# Side-chain replacements in a minibinder against a Bacillus acetyltransferase

The target is a GNAT family acetyltransferase from Bacillus.

Target sequence: MYFCECLNDSNLPSTPIHETIKLASLDDIERIMKLRSDIAEFPAANESEKMLRQAIETNTGRTYYIEKDGAIIASSSTSAENSLSAMVVGVCTHPNHRGNGYASLILQKMIQDFTNEGRTLCLFYNNPAAGRIYKRLGFKDIGMWTMYR

Starting binder sequence: DDDYVVSSVGIVRRPDDDPNKPPYKYAFVTVRDKKTGEPLEQVFGRATSLKLEGNSLNLKIFTDGEIRSFRQKNVTQ

Structure prediction before any mutation:
């Protein structure tokens, strides 16, 4: 897996984001997990819900989302937030809403917010198509990611 | 006797092969309640040491101005 970081917002478009991007509360967790369960590449586990809940309760991760007709159709989260950085996790768009740039818009909002706070965003990815989106937004590859279980 | 486990460790390895630098840059650690499996903490920062002894991974992470130590037992990659 590739690992990348985004240090600032200099690559973002100057135009305002045209979608309403909301920050999740505990009340939104069920709808976020419903989105994730509809995505084959993103298995919905009790573990994922527990981590999302814990991040919100302890203020160590935020979840940004777009909704249409009461359903959350795109989402991205942070985990392990500290004074200097955060890990971007859970980037997804419902299959029926893909191709509209929703993930990119959510990531733009996250880059704006974390840059304003003086924090670096980090993520890991495998898919080259996802990598092109991240790099267009200002992420740069800095190494390779390996997991120990 | 511990009620906590390190359930996963992610390592960011440097792309170069400089023998005078450690082969890693960052680490990400997940800590869980041993009995329930619930996530308690996730820590991300600069890996200042990493040592695999048998199947036990020992590491130190510099985050938020301090060094924290973690041990993951029975690791698989």
């Amino acid at each position: 897996m590739y690992f990348c970081e985004c240090l600032n917002d200099s690559n973002l478009p100057s135009t305002p984001i045209h979608e309403t991007i909301k920050l999740a509360s505990l009340d939104d967790i069920e709808r976020i997990m419903k989105l994730r369960s509809d995505i084959a590449e993103f298995p919905a586990a009790n573990e994922s819900e527990k981590m999302l809940r814990q991040a919100i309760e302890t203020n160590t991760g935020r979840t940004y989302y777009i909704e249409k007709d009461g359903a959350i159709i795109a989402s991205s989260s942070t985990s392990a937030e500290n004074s200097l950085s955060a890990m971007v996790v859970g980037v997804c768009t419902h299959p029926n809403h893909r191709g509209n740039g929703y993930a990119s818009l959510i990531l733009q909002k996250m880059i704006q917010d974390f840059t304003n706070e003086g924090r670096t965003l980090c993520l890991f990815y495998n898919n080259p198509a996802a990598g092109r989106i991240y790099k267009r937004l200002g992420f740069k590859d800095i190494g390779m990611w390996t997991m120990y279980r | 006797d511990d009620d906590y486990v390190v359930s996963s460790v992610g390592i960011v390895r440097r792309p170069d092969d400089d023998p005078n630098k450690p082969p890693y840059k960052y680490a990400f650690v997940t800590v869980r309640d041993k009995k329930t499996g619930e996530p308690l903490e996730q820590v991300f920062g600069r890996a200042t040491s990493l040592k695999l002894e048998g199947n036990s991974l020992n590491l130190k992470i510099f985050t938020d101005g301090e060094i924290r130590s973690f041990r993951q037992k029975n690791v698989t990659q």

All structures and outcomes below are computed predictions, with nothing measured in a laboratory.

1. It seems that S8P/F28W, placed in the starting design, is favorable to predicted binding. Binder P8 rests against target M147, which serine only grazed. On the binder's second strand, W28 keeps the phenylalanine's contacts with target M87 and W145 and trades A80 for F124. Either replacement could help by burying more nonpolar surface. This mutant becomes the current lead.

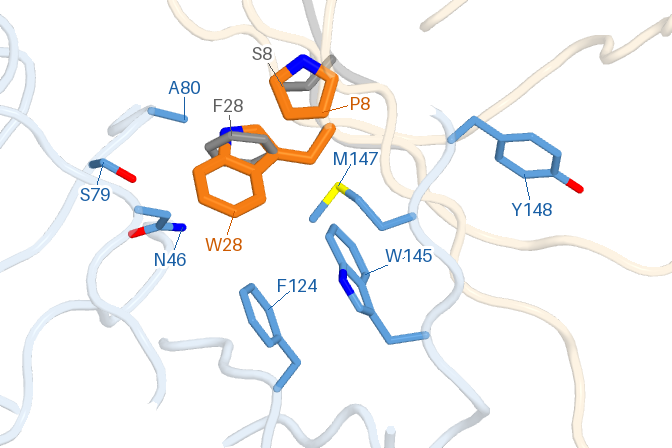
S8P/F28W near target F124, W145 and M147, with old side chains in gray, new ones in orange and target residues in blue. Here and below, any dashes link polar atoms that lie close in one sampled model; a bond that most other predictions lack is treated as absent in the text.

2. The binder bearing R13L/Q72L is predicted to engage the target about as tightly as the current lead, which stays in place. Binder L13 keeps the backbone hydrogen bond to target M144 and adds contact with T146. Binder L72 lies against target Y148 and R149 but cannot make glutamine's hydrogen bond to the Y148 backbone. Gains and losses may cancel.

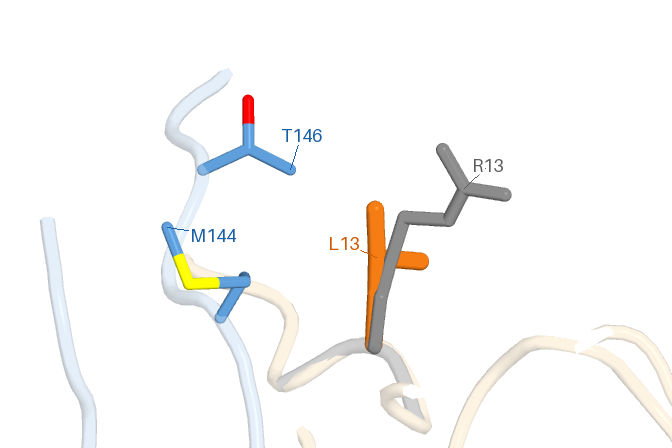
R13L beside target M144 and T146.

3. Relative to the current lead, I11Y/W28L is predicted to favor complex formation. On the binder's first strand, Y11 retains the backbone bond to target T146 and now leans on that residue as well as Y148. The smaller L28 keeps only target W145, while binder Y26 gains target C122 and binder F44 regains S85. Less bulk at position 28 may let its neighbors settle, though neither replacement is tested alone. Both are carried forward.

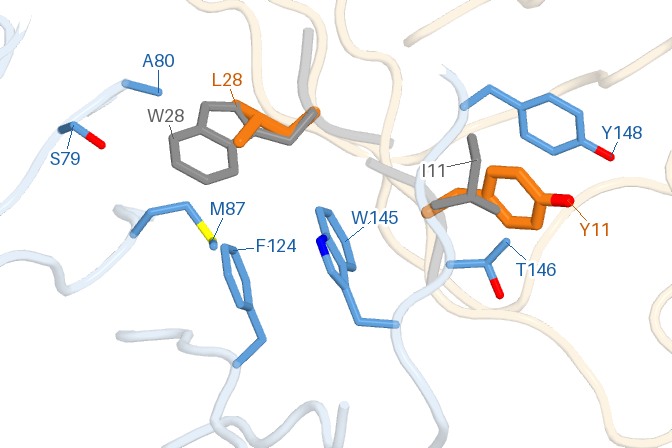
I11Y/W28L with target M87, F124, W145, T146 and Y148.

4. Following S7L/Y11R/E38H, predicted binding is sharply reduced, and the mutant is dropped. In the lead, binder S7 hardly reaches target R149, Y11 covers target T146 and Y148, and E38 forms a salt bridge with target K50. The mutant cannot be placed reliably, so its contacts are unknown. Losing an aromatic contact and a charge pair together is one possible cause.

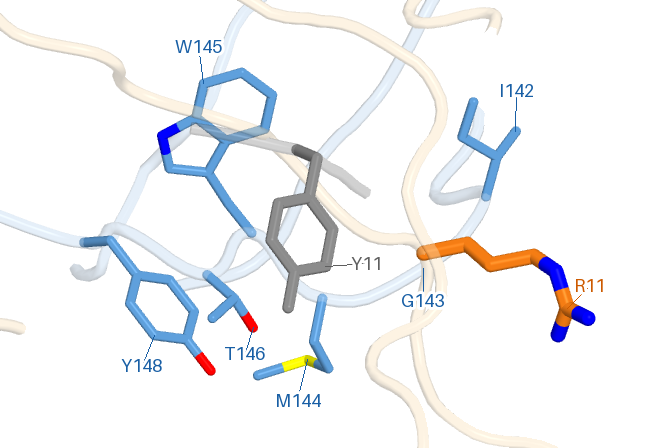
Y11R laid onto the lead's pose, near target T146 and Y148.

5. Q42F/F44A, placed in the current lead, seems strongly unfavorable to predicted binding and is not kept. Both positions lie on the binder's third strand. F44 fills a largely nonpolar patch formed by target F3, S85, A86, M87 and C122, whereas alanine keeps only the backbone hydrogen bond to target N82. Binder F42 retains target M51 and adds A80, which apparently cannot make up for the vacated patch.

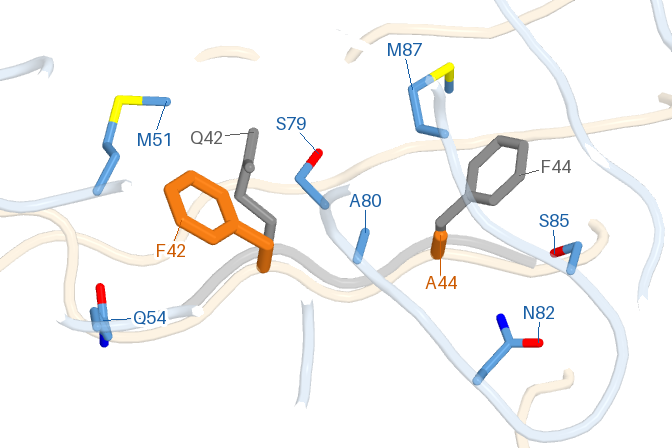
Q42F/F44A with target M51, A80, N82, S85 and M87.

6. The binder bearing A27Y/F44S is expected to engage the target far less tightly than the current lead and is set aside. Binder S44 hydrogen-bonds to target A80 and N82 but leaves the nonpolar patch uncovered. Binder Y27 finds no lasting contact, where alanine brushed target W145. The binder shifts, losing the bonds from its R13 to target M144 and its Y26 to target E5. New polar contacts seem a poor substitute for hydrophobic burial here.

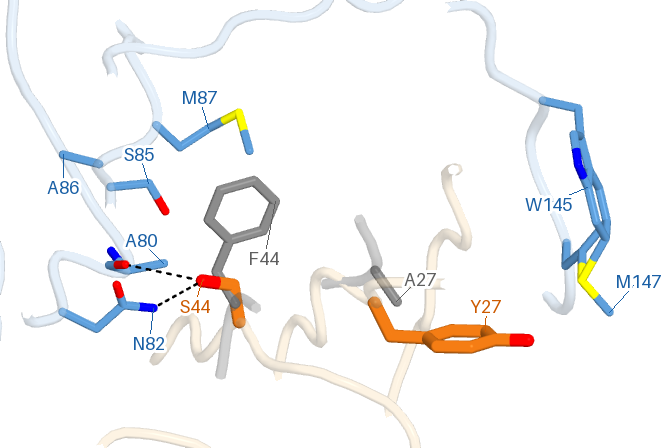
A27Y/F44S with target A80, N82, M87 and W145.

7. Relative to the current lead, Y11F/F44E is predicted to disfavor complex formation severely, so the lead stands. No reliable arrangement of the complex emerges, leaving only the old contacts as a guide. Y11F merely removes a hydroxyl from the ring beside target T146 and Y148. F44E would put a charge against target F3, M87 and C122, making it the likelier cause.

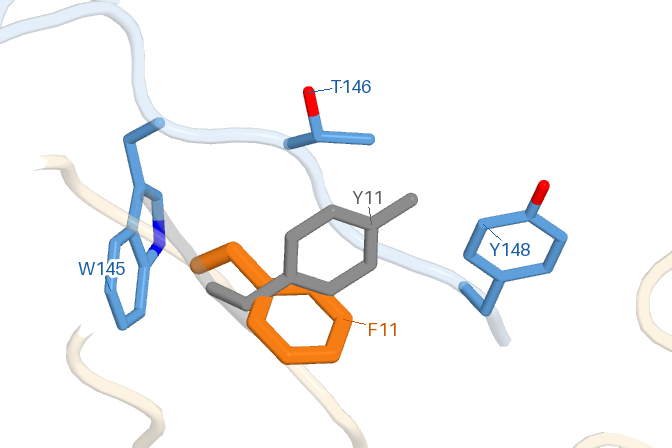
Y11F laid onto the lead's pose, beside target W145, T146 and Y148.

8. Following G10A/E38Y/Q77D, computed binding falls steeply, and none of the replacements is kept. Binder A10 meets target W145 and M147 more fully than glycine does. Binder Y38 exchanges the salt bridge with target K50 for a hydrogen bond to E57, and the terminal D77 largely loses glutamine's hold on target T146 and Y148. These losses may matter, or the added methyl may crowd the paired strands.

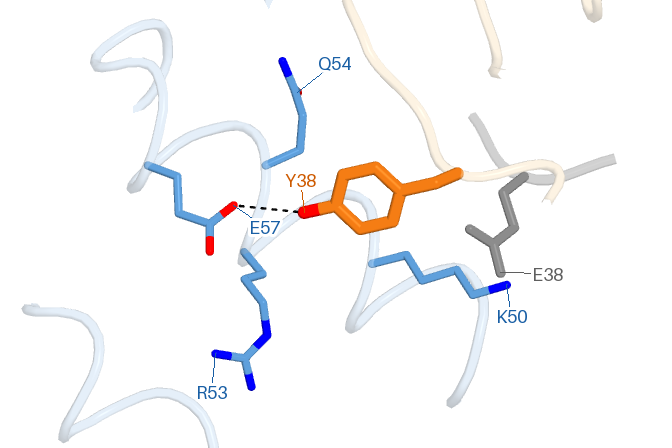
E38Y among target K50, R53, Q54 and E57.

9. It seems that Y11I/Y26L/T76I is inconsequential for predicted binding, and the lead is unchanged. Binder I11 and I76 preserve the backbone pairing with target T146 and R149, respectively. Binder L26 still touches target F3 but gives up C122, I142 and the hydrogen bond to E5. Binder R14 now reaches both E5 and I142, which may offset the loss.

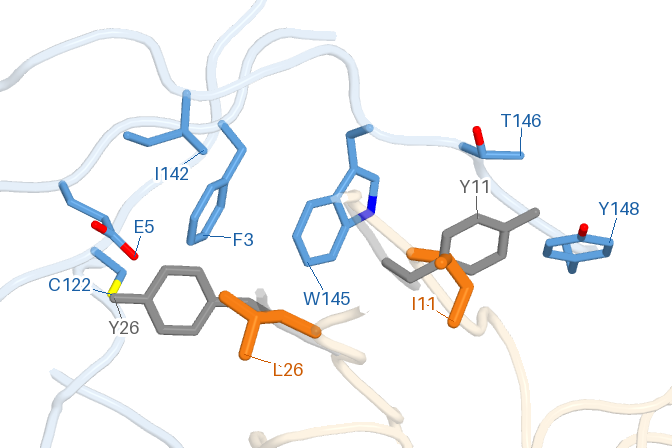
Y11I/Y26L with target F3, E5, C122, I142, T146 and Y148.

10. The binder bearing S7A/F44Y is modelled to engage the target less tightly than the current lead and is not adopted. Binder Y44 keeps target F3 and M87 but leaves S85, A86 and C122 for W145. The first strand also slips in register: binder A7 takes over from V9 in pairing with target Y148, and V9 takes over from Y11 at target T146. The added hydroxyl may fit poorly, although S7A could also drive the shift.

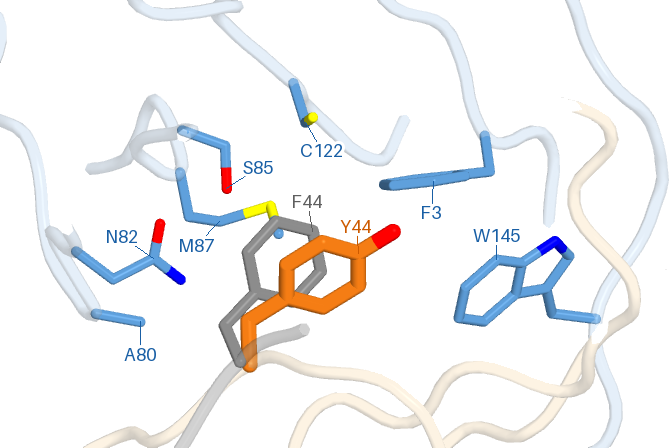
F44Y with target F3, S85, M87, C122 and W145.

11. Relative to the current lead, K25M/A27K is predicted to disfavor complex formation strongly and is discarded. K25, in a binder loop, forms a salt bridge with target E5 that neutral methionine cannot make. Neither M25 nor K27 holds a steady contact with the target. The missing charge pair is a plausible cause, but lysine at position 27 might also disturb the binder's own fold.

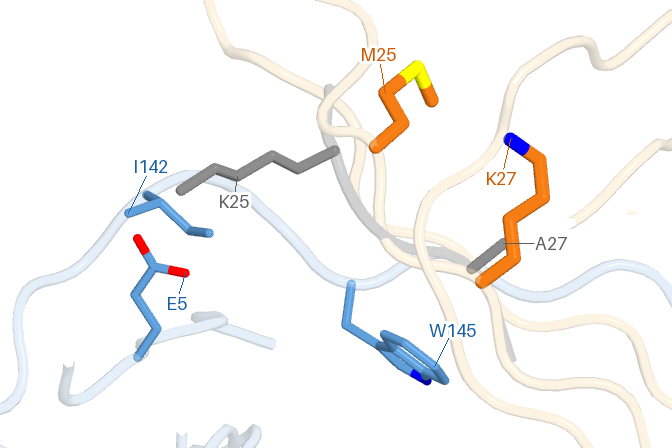
K25M/A27K near target E5, I142 and W145.

12. Following A27V/Q72D, predicted binding is reduced, and the lead is retained. Binder Q72 lies against target Y148 and hydrogen-bonds to its backbone, while the shorter, charged aspartate does neither. Binder L57 also loses Y148, and V27 makes no lasting target contact. A looser grip around the target's C-terminal end probably contributes.

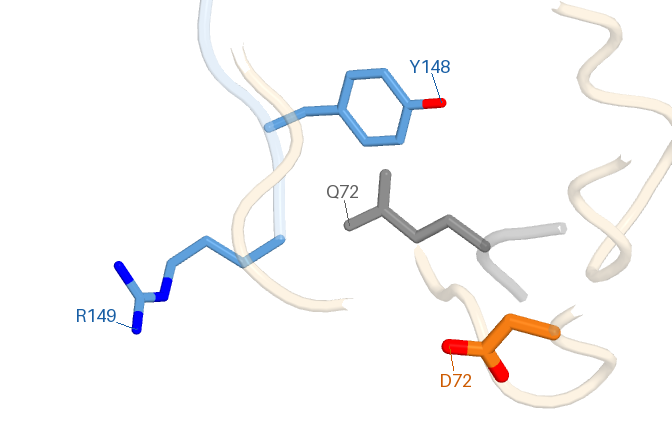
Q72D beside target Y148 and R149.

13. Y11I/L40Q/F44L, placed in the current lead, seems favorable to predicted binding. Binder L44 gives up target F3 but keeps S85, A86, M87, C122 and the backbone bond to N82, while binder L28 regains M87. Binder I11 still pairs with target T146 and touches Y148, and Q40 loses the backbone bond to target Q54. Leucine may fit the patch more comfortably than phenylalanine, but the contacts do not single out a cause. This mutant becomes the lead.

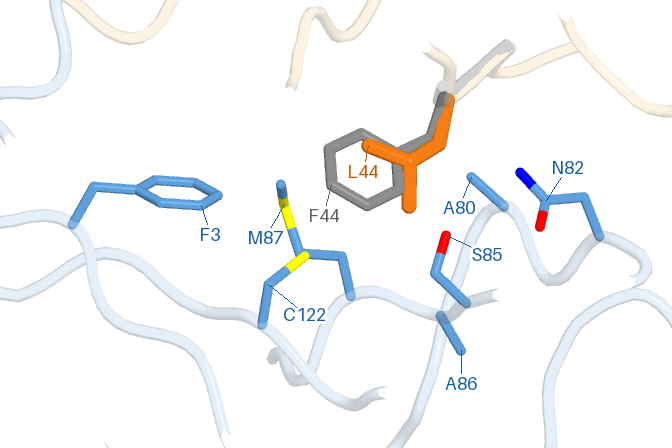
F44L with target F3, N82, S85, A86, M87 and C122.

14. The binder bearing R13L/K25P is predicted to engage the target much less tightly than the current lead and is dropped. Binder P25 loses the salt bridge to target E5, Y26 loses its hydrogen bond to the same residue, and L13 no longer pairs with target M144. Since R13L is tolerated in mutant 2, suspicion falls on the proline, which removes a charge and constrains the loop.

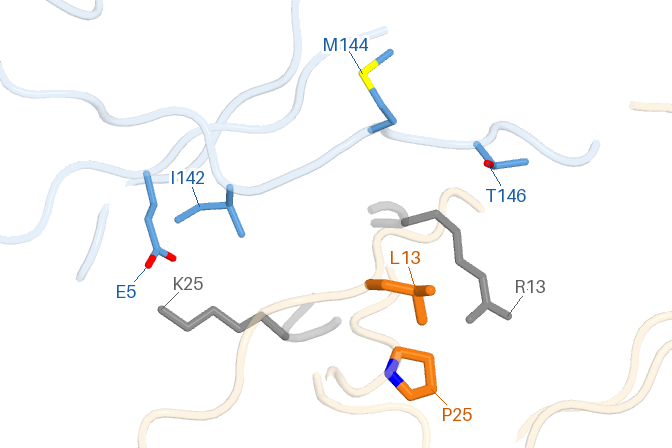
R13L/K25P with target E5, I142, M144 and T146.

15. Relative to the current lead, E41W/Q42Y seems to leave predicted complex formation unaffected and is not carried forward. Binder W41 only skims target M51 and Q54, where glutamate had no steady partner. Binder Y42 keeps target M51 and adds A80, but the salt bridge from binder E38 to target K50 disappears. Extra aromatic bulk beside this target helix appears to bring no net benefit.

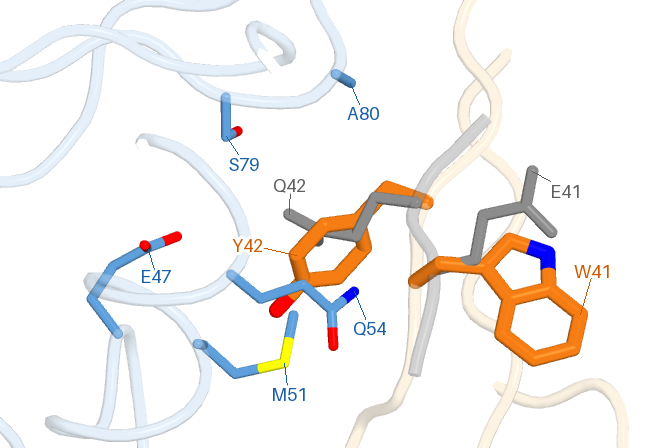
E41W/Q42Y near target M51, Q54 and A80.

16. Following Y24E/E38D/L44F, modelled binding is greatly reduced, so the lead stays. Binder D38 preserves the salt bridge with target K50, but E24 loses tyrosine's contact with target I142. The restored F44 touches target F3 and M87 without covering S85, A86 or C122. Binder K25 also loses its salt bridge to target E5, perhaps because of the new negative charge next door. Phenylalanine serves in earlier leads, so Y24E may account for much of the drop.

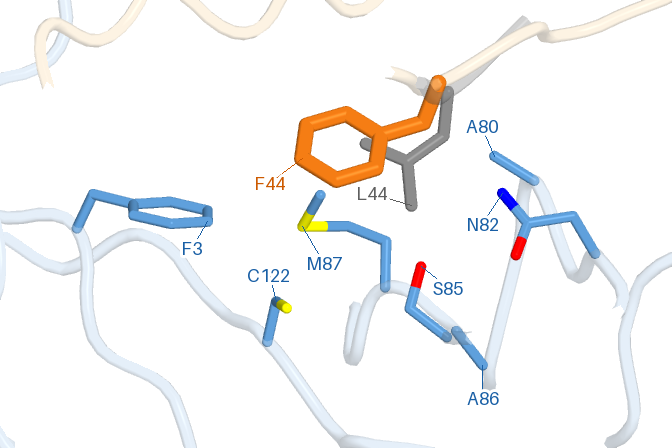
L44F with target F3, S85, A86, M87 and C122.

17. It seems that I11L/Y24V is unfavorable to predicted binding, and the lead is kept. Binder L11 reproduces isoleucine's backbone bond to target T146 and its contact with Y148. Binder V24, however, no longer reaches target I142. As in mutant 16, this suggests that the long aromatic side chain at position 24 is useful.

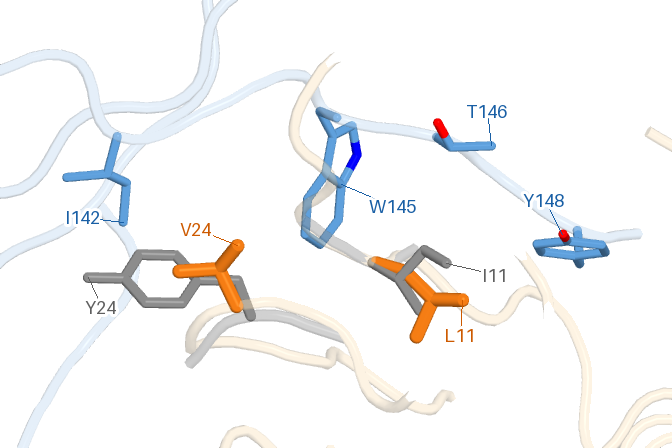
I11L/Y24V with target I142, T146 and Y148.

The best design overall is mutant 13, which differs from the start by S8P/F28L/L40Q/F44L. It is predicted to bind far better than the starting design, and its interface is modelled with confidence.

Final binder sequence: DDDYVVSPVGIVRRPDDDPNKPPYKYALVTVRDKKTGEPQEQVLGRATSLKLEGNSLNLKIFTDGEIRSFRQKNVTQ

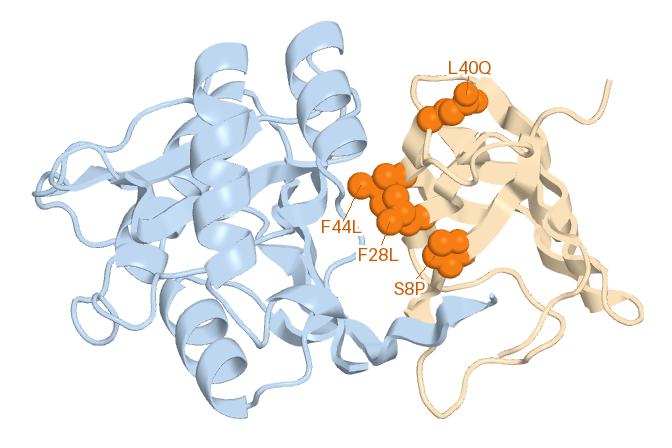
The final complex, with the target in pale blue, the binder in pale orange and the S8P/F28L/L40Q/F44L side chains as orange spheres.

The predictions favor a binder that pairs with the target's C-terminal strand, through backbone bonds from binder V9, I11, R13 and T76 to target Y148, T146, M144 and R149. Position 11 accepts isoleucine or tyrosine. Nonpolar P8 and V12 cover target M147 and W145, and the glutamines at 72 and 77 flank target Y148.

They also favor a hydrophobic side chain at binder position 44 against target M87 and C122, with leucine there and at 28 in the best combination. Nearby, binder T63 and D64 hydrogen-bond to the target's N82–S83 loop, though neither is varied. Around target I142 and E5, the preferred arrangement is tyrosine at 24 and lysine at 25, supported by a more replaceable Y26.

The changes to avoid are inferred from mutants with several replacements, so each carries some doubt. Predicted binding falls with small, polar or charged residues or tyrosine at binder position 44, with loss of Y24 or K25, with aspartate at 72 or 77, and with each larger residue tried in place of G10 or A27.